# Shaping a minibinder against thioredoxin

A bulky tryptophan sits immediately before the Cys-Gly-Pro-Cys motif of thioredoxin, the motif these proteins use to exchange disulfide bonds. The target here was a thioredoxin from a Bdellovibrionales bacterium, and the binder was a 77-residue miniprotein.

Target sequence: MESFAACEKCQAVNRVNLATAQGRTPICAKCKEKLPIHAGVVTVTDKTMASLTSGSPIPVVVDFWADWCGPCKAFAPIFADVARELGGRFVFAKLDTDANPHSSARFNIRGIPSLIAFSKGKELARSSGAMPPQAFKSWLAGLAR

Starting binder: DDRLYLDELAFRPPGRKYPVIYARLRYRNSRGETSEFSFGYPYRKDSYDREELRRDFYERNWDDLRRRFGVDRLYFR

In silico complex, binder last:
């Protein structure tokens, strides 16, 4: 089971073995910095969004969230559970919209949580609002077709 | 027929930057199966009435919601 993370320092996209990463934080092969991945969920920022979404060989699903957002907090455990179940099929990433205003503006994020799926740098689809696990899995399945 | 309900539209003070709107919706398909979703967004006014809040919600969200769900109106619970 593999995922991909962009190095915060050099933006290199690194392959991450999810089974090995359970015990410790993987490091960037190029610059040796710790990669922004925890429990199969990758953190992206204004600096790394383009690198990850263009450089990943599998689709990337980004959860746009903020600390003030109650529905975002309710959705977070659902996002994490699905990431654990479907790791290797998608990169599951999160972006804090308060800390990363350029990505919020670029993607015209008008309400959160919002999910955007990317493949090879192109937006495949988006969905607004926290949703139950089965709705989220169904949305992901629709991307593969 | 498919229906989309706005079950809650609430003005909430944030943890600290500005007031937010929370919306909770419920979609019911033609088989009677329902799903629920919710989201929040900033509301930069310091006051509101209910009609103003609903108008802002429609202007901000309705085009996307009707396309997403294939519906032509929004219902209240």
């Amino acid at each position: 089971m593999e995922s991909f993370a962009a190095c915060e320092k050099c933006q290199a996209v690194n392959r991450v073995n999810l089974a090995t990463a359970q015990g410790r934080t993987p490091i960037c092969a190029k610059c040796k910095e710790k990669l922004p991945i925890h429990a199969g969920v990758v953190t992206v920022t204004d600096k790394t969004m383009a690198s990850l979404t263009s450089g990943s060989p599998i689709p990337v699903v980004v959860d746009f969230w903020a600390d003030w957002c109650g529905p975002c907090k309710a959705f977070a455990p659902i996002f994490a559970d699905v990431a654990r179940e479907l790791g290797g099929r998608f990169v599951f990433a999160k972006l804090d919209t308060d800390a990363n205003p350029h990505s919020s503006a670029r993607f015209n994020i008008r309400g959160i949580p919002s999910l955007i799926a990317f493949s090879k740098g192109k937006e495949l689809a988006r969905s607004s609002g926290a949703m139950p696990p089965q709705a989220f899995k169904s949305w992901l399945a629709g991307l593969a077709r | 027929d498919d229906r989309l309900y706005l079950d809650e539209l609430a003005f909430r003070p944030p943890g600290r930057k500005y007031p937010v709107i929370y919306a909770r919706l419920r979609y019911r398909n033609s088989r009677g199966e329902t799903s629920e979703f919710s989201f929040g967004y900033p509301y930069r006014k310091d006051s509101y009435d209910r009609e103003e809040l609903r108008r802002d919600f429609y202007e901000r969200n309705w085009d996307d919601l009707r396309r997403r769900f294939g519906v032509d109106r929004l219902y209240f619970r």

All structures and effects described here were computed, by modelling each complex and comparing the predicted interfaces, and none was measured. A script chose the changes, building each variant on the best design so far, the current lead. The starting binder, the first lead, could not be placed on the target with any confidence.

## The binder's strands, loop and helix

The first variant combined Phe39→Leu in the binder's third strand with Arg60→Leu and Arg68→Leu in its helix, and was predicted to diminish binding. It removed an aromatic ring and two positive charges, but with no reliable complex before or after, the loss could not be traced to any one change.

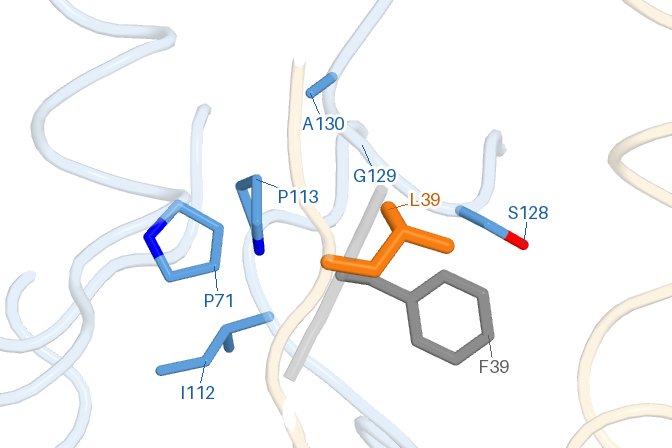
Phe39→Leu near target Pro71, Ile112 and Gly129, with the old side chain in gray, the new one in orange and target residues in blue. Here and below, any dashes link polar atoms that lie close in one sampled model; the text goes by what most predictions agree on, which may be fewer bonds.

Phe39→Leu alone left predicted affinity about the same. The strand kept a hydrophobic side chain, now branched instead of flat, and the binder's placement remained uncertain.

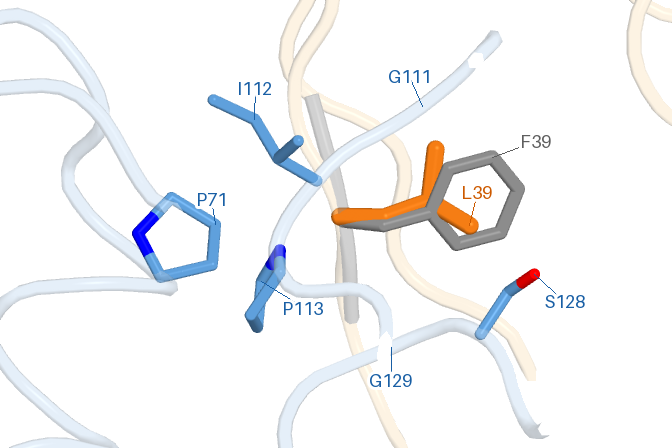
Phe39→Leu with target Pro71, Ile112, Pro113 and Gly129.

Next came Lys17→His in a binder loop, together with Glu36→Asn and Phe39→Tyr in the third strand. The calculation disfavored the trio. Two charged side chains were replaced and a ring gained a hydroxyl, but no trustworthy pose emerged to show which mattered.

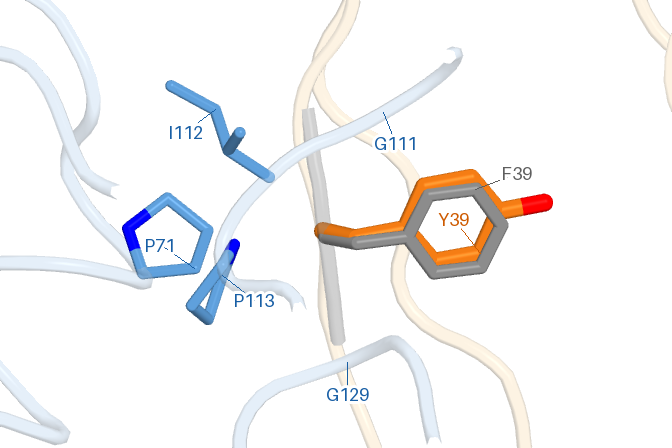
Phe39→Tyr beside target Pro71, Gly111 and Ile112.

Tyr18→Arg was expected to hurt. It put a flexible, positively charged side chain in place of an aromatic one in the loop, and there were no dependable contacts to explain the cost.

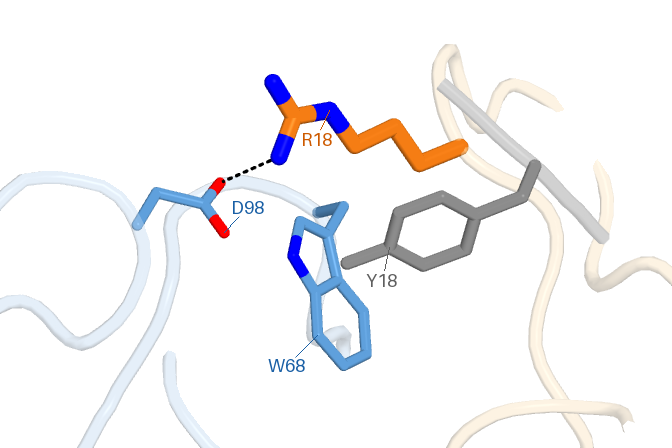
Tyr18→Arg with target Trp68 and Asp98.

With Gly15→Thr, predicted affinity hardly moved. Threonine restricts a backbone more than glycine does, but the binder still had no settled position on the target.

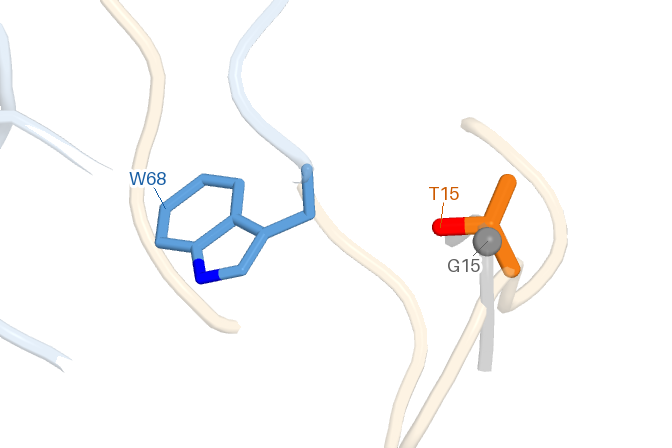
Gly15→Thr and target Trp68.

Tyr41→Phe, in the third strand, was predicted to diminish binding. Only a hydroxyl was removed, and the models were too uncertain to say what it had been doing.

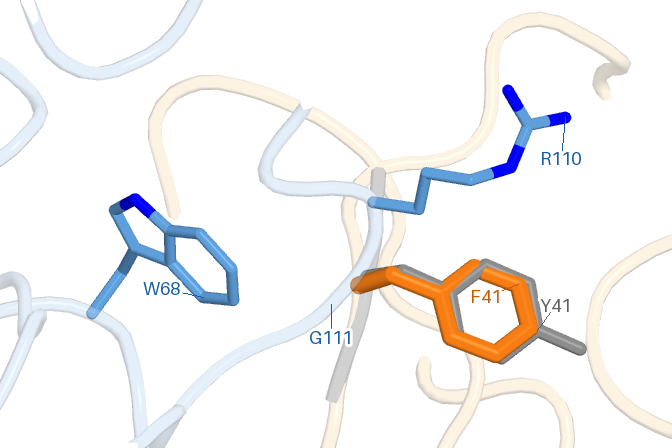
Tyr41→Phe near target Trp68, Arg110 and Gly111.

The calculation was indifferent to Arg60→Tyr. Trading this positive charge on the helix for an aromatic ring left the docking unresolved.

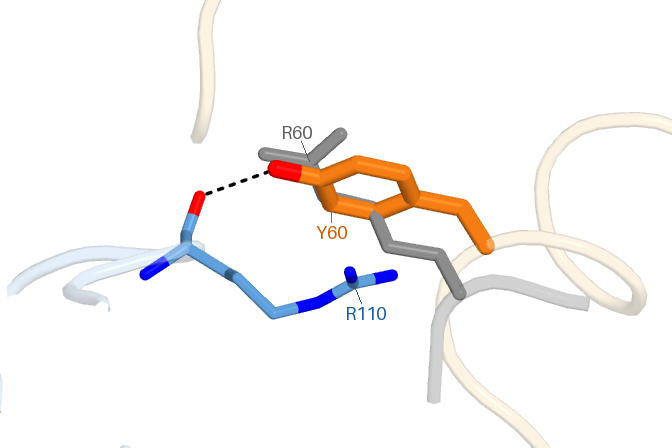
Arg60→Tyr with target Arg110.

Tyr18→Met also made little predicted difference. The loop position accepted methionine more readily than arginine, perhaps because it prefers an uncharged residue, though no reliable interface supported that guess. The starting binder remained the lead.

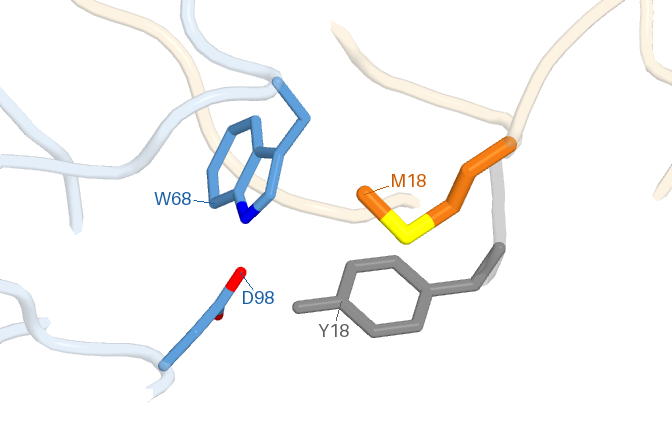
Tyr18→Met with target Trp68 and Asp98.

## The target's Ser127, Ser128 and Trp68

Arg68→Gln, in the binder's helix, was predicted to boost binding greatly. The complex now took on a well-defined arrangement, with binder Gln68 lying against the target's strand at Ser127 and Ser128. It hydrogen-bonded to Ser127 and to the backbone of Ser128.

Glutamine's neutral amide can both donate and accept hydrogen bonds, which probably suited these small polar residues better than a long, charged arginine did. The leucine tried here earlier could form no such bonds, although it had come with other changes. The Gln68 variant became the current lead.

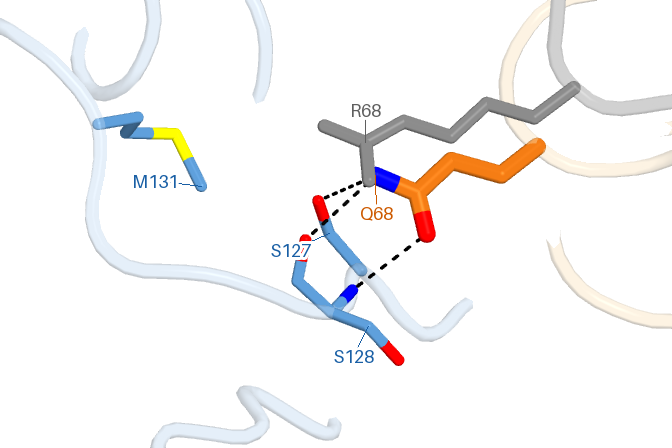
Binder Arg68→Gln beside target Ser127, Ser128 and Met131.

Predicted affinity fell steeply with Val20→Gln, in the binder's second strand. Valine had rested against the target's Trp68, and with glutamine the whole complex became uncertain again. A polar amide was probably a poor substitute for a compact hydrophobic group next to the indole ring.

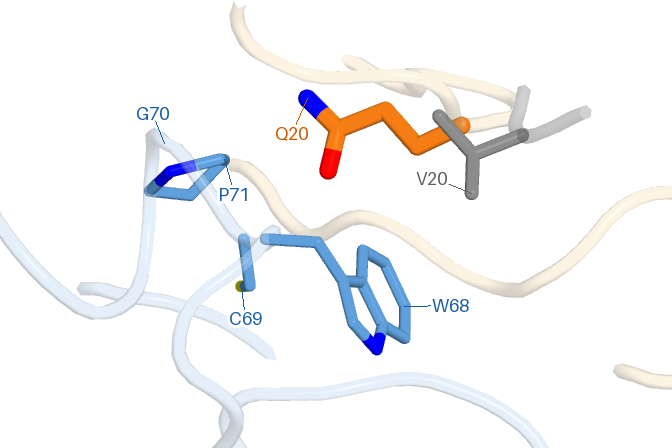
Val20→Gln with target Trp68, Cys69, Gly70 and Pro71.

Binder Gln68→Asn was strongly disfavored by the calculation. The hydrogen bonds to target Ser127 and Ser128 had been part of a defined pose, and that pose was lost. Asparagine carries the same amide on a chain one carbon shorter, which suggests that reach mattered as much as chemistry.

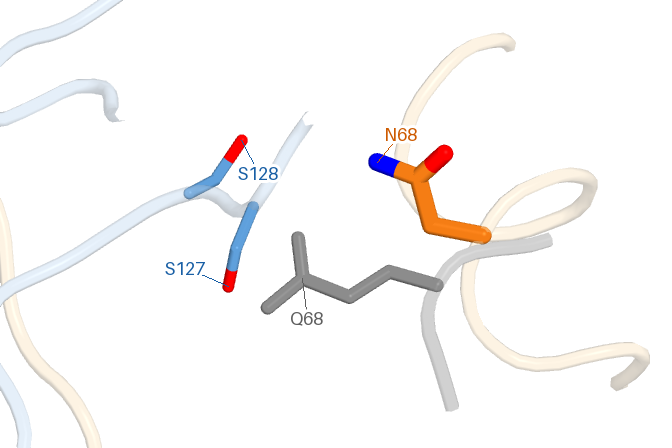
Binder Gln68→Asn near target Ser127 and Ser128.

## The target's Met131 and active-site loop

Phe37→Tyr, in the third strand, was expected to help. Both rings lay against target Met131, a familiar pairing of an aromatic face with a sulfur-containing side chain. The new hydroxyl showed no hydrogen bond to the target, but binder Ser35 came into contact with target Pro132, so the gain may have reflected a small adjustment of the strand. Tyr37 was carried forward.

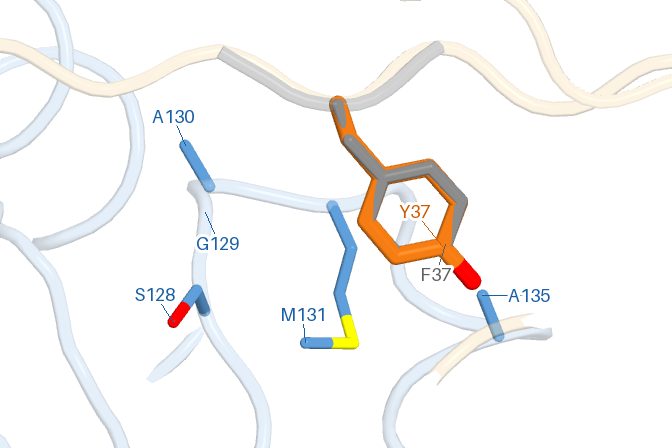
Phe37→Tyr with target Gly129, Ala130, Met131 and Ala135.

Predicted affinity increased with Tyr22→Glu, in the second strand. The tyrosine had hydrogen-bonded to the backbone of target Trp68 and Gly70 and touched Cys69 and Pro71. Glutamate kept only the Gly70 bond and the Pro71 contact, while binder Phe39 lost touch with target Gly129.

The contacts alone did not explain the gain. One possibility is that a carboxylate suited the start of the target's helix at Gly70, since helix starts expose backbone NH groups that welcome negative charge. Glu22 joined the lead.

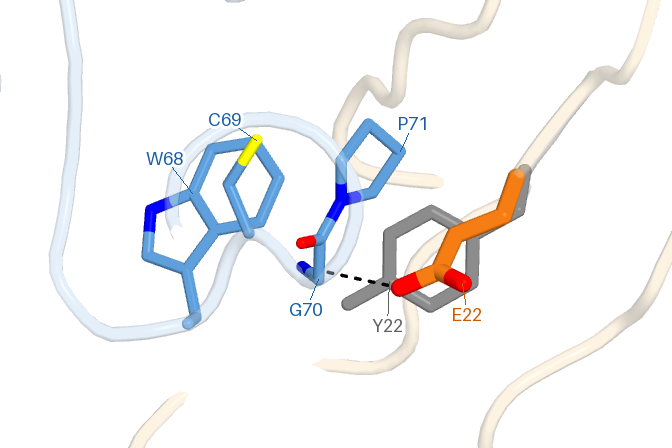
Tyr22→Glu beside target Trp68, Cys69, Gly70 and Pro71.

Val20→Ile had no appreciable effect on predicted binding. Isoleucine leaned on target Trp68 as valine had, and binder Phe39 regained its contact with target Gly129. Set beside the glutamine result, this suggested that the position needed a branched hydrophobic side chain but had room for an extra carbon. The lead kept valine.

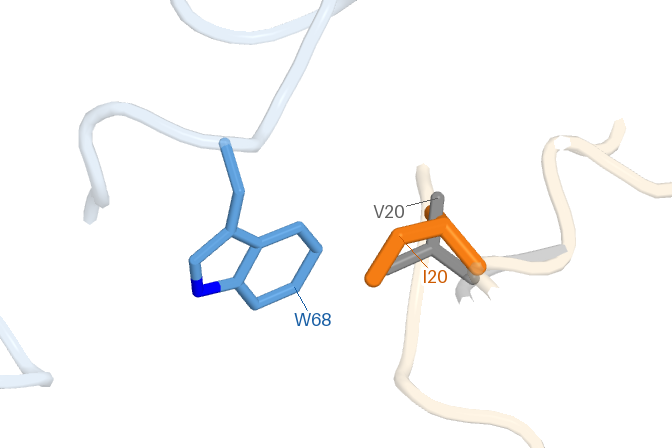
Val20→Ile and target Trp68.

Lys17→His, this time alone, was neither favored nor disfavored. The lysine had made no lasting contact with the target, whereas histidine reached Trp68. Binder Phe39 again met target Gly129, and binder Arg60 no longer sat close to the like charge of target Arg110. These seemingly useful shifts brought no net predicted benefit, and the change was not kept.

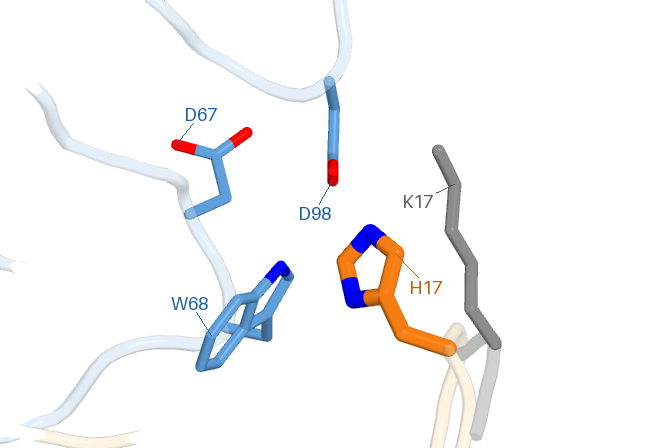
Lys17→His with target Asp67, Trp68 and Asp98.

Tyr37→Leu was expected to hurt badly. Leucine lost the contact with target Met131 and only grazed Ser128, Gly129 and Ala130. In the binder's helix, Asp64 lost its salt bridge to target Arg110, a loss apparently not offset by Arg60 also leaving that arginine's charge or by Phe39 touching target Gly129. Since phenylalanine and tyrosine had both reached Met131, the position seemed to need the span of an aromatic ring.

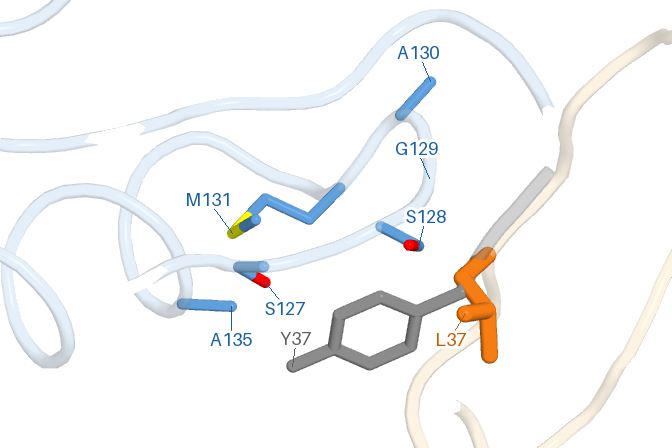
Tyr37→Leu with target Ser128, Gly129, Ala130 and Met131.

## Around the target's Ile112 and Arg110

Phe39→Leu and Gly40→Ala in the third strand, combined with Asn61→Leu in the helix, were predicted to boost binding. Phe39 had only brushed target Pro71, Gly111, Ile112, Pro113 and Gly129, while Leu39 settled against Ser128 and Gly129. Ala40 preserved glycine's backbone hydrogen bond with target Ile112 and added contacts with Cys69 and Pro71. Leu61 lay against target Arg110, whose long side chain offers hydrocarbon surface, where asparagine had found no stable partner.

Elsewhere, binder Tyr37 gained contact with target Gly129, and binder Glu22 lost its bond to Gly70. Binder Arg60 gave up a backbone hydrogen bond to target Arg110, along with the close approach of their charges. Snugger nonpolar packing was a plausible reason for the gain, but no single change could take the credit, and Leu39 had been tested alone only in a binder with no defined pose. All three entered the lead.

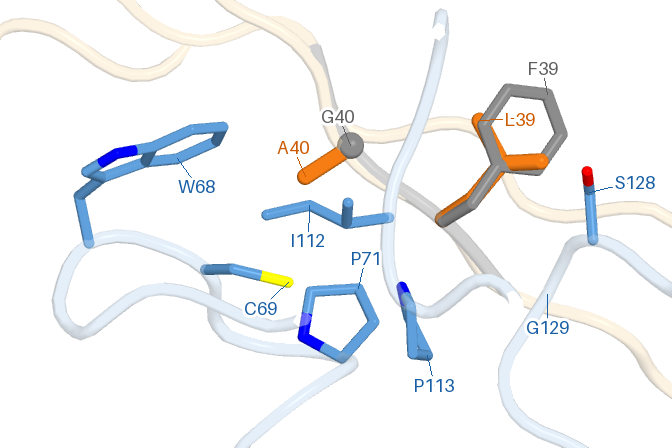
Gly40→Ala and Phe39→Leu with target Cys69, Pro71, Ile112, Ser128 and Gly129.

With Leu65→Glu, in the helix, predicted affinity decreased sharply. Both side chains made only glancing contact with target Ser128, and binder Tyr41 even gained contacts with target Arg110 and Gly111, so the interface offered no clear explanation. Leucine may have helped hold the binder's helix against its own strands, a job poorly suited to a charged residue.

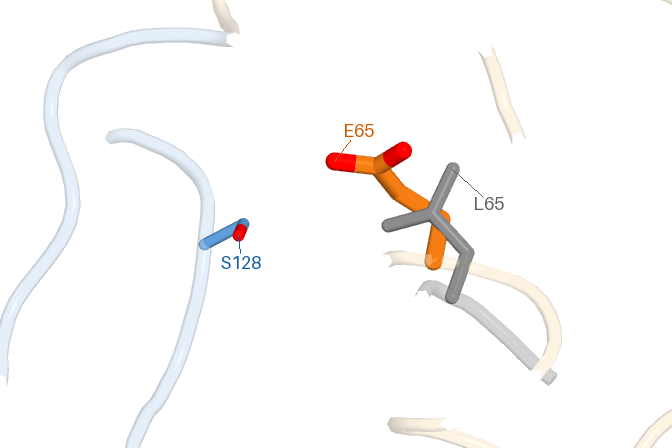
Leu65→Glu and target Ser128.

The calculation strongly disfavored Ala40→Glu. Glutamate retained the contacts with target Cys69 and Pro71 and the backbone bond with Ile112, and added a hydrogen bond to the backbone of Gly70. However, binder Glu22 came away from target Pro71, and binder Pro42 from target Trp68. A large, charged side chain probably crowded a spot that had accommodated glycine and alanine, and may also have repelled Glu22. The lead kept alanine.

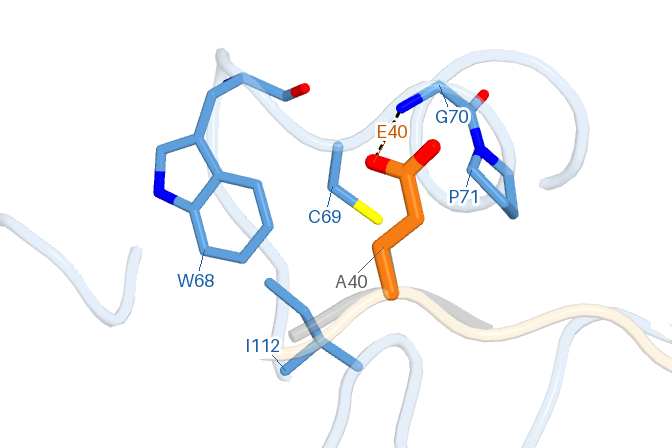
Ala40→Glu with target Trp68, Cys69, Gly70, Pro71 and Ile112.

## The whole interface

The best design overall carried Tyr22→Glu, Phe37→Tyr, Phe39→Leu, Gly40→Ala, Asn61→Leu and Arg68→Gln. Its complex was modelled with confidence, and its predicted binding was far better than that of the starting binder.

Final binder: DDRLYLDELAFRPPGRKYPVIEARLRYRNSRGETSEYSLAYPYRKDSYDREELRRDFYERLWDDLRRQFGVDRLYFR

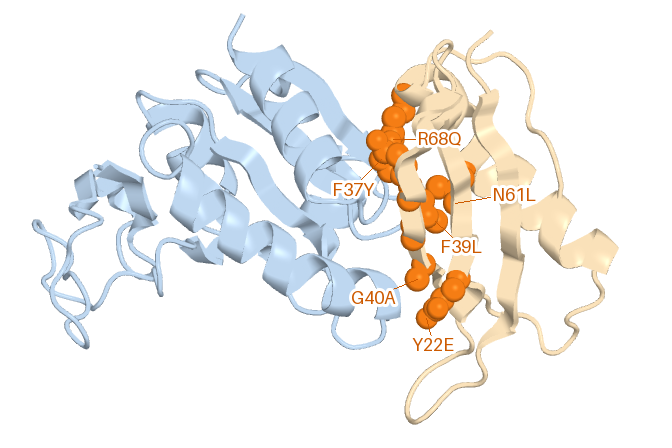
The final complex, with the target in pale blue, the binder in pale orange and the side chains that differ from the start as orange spheres.

The predictions favored a binder that laid its third strand along the target's loops, with backbone hydrogen bonds from binder Ser38 to target Ala130 and from binder Ala40 to target Ile112. Along that strand, they favored an aromatic ring at position 37, preferably tyrosine, against target Met131, and a small side chain at position 40 beside target Cys69 and Pro71. Leucine at position 39 fitted against target Ser128 and Gly129 as part of a favored combination.

On the helix, the clearest preference was for glutamine at position 68, neutral and long enough to hydrogen-bond with target Ser127 and Ser128. Target Arg110 was met by a salt bridge from binder Asp64, contact from Leu61, and a hydrogen bond from Arg60 to its backbone. Target Trp68 was flanked by nonpolar binder residues, Pro42 and either valine or isoleucine at position 20. Next to target Pro71, glutamate was favored over tyrosine at binder position 22.

The calculations argued against arginine or asparagine at binder position 68, a polar amide at 20, losing the ring at 37, and glutamate at 40 or 65. They gave no automatic reward for an extra contact or hydrogen bond, favoring instead side chains whose length, size and polarity fitted their place on the target.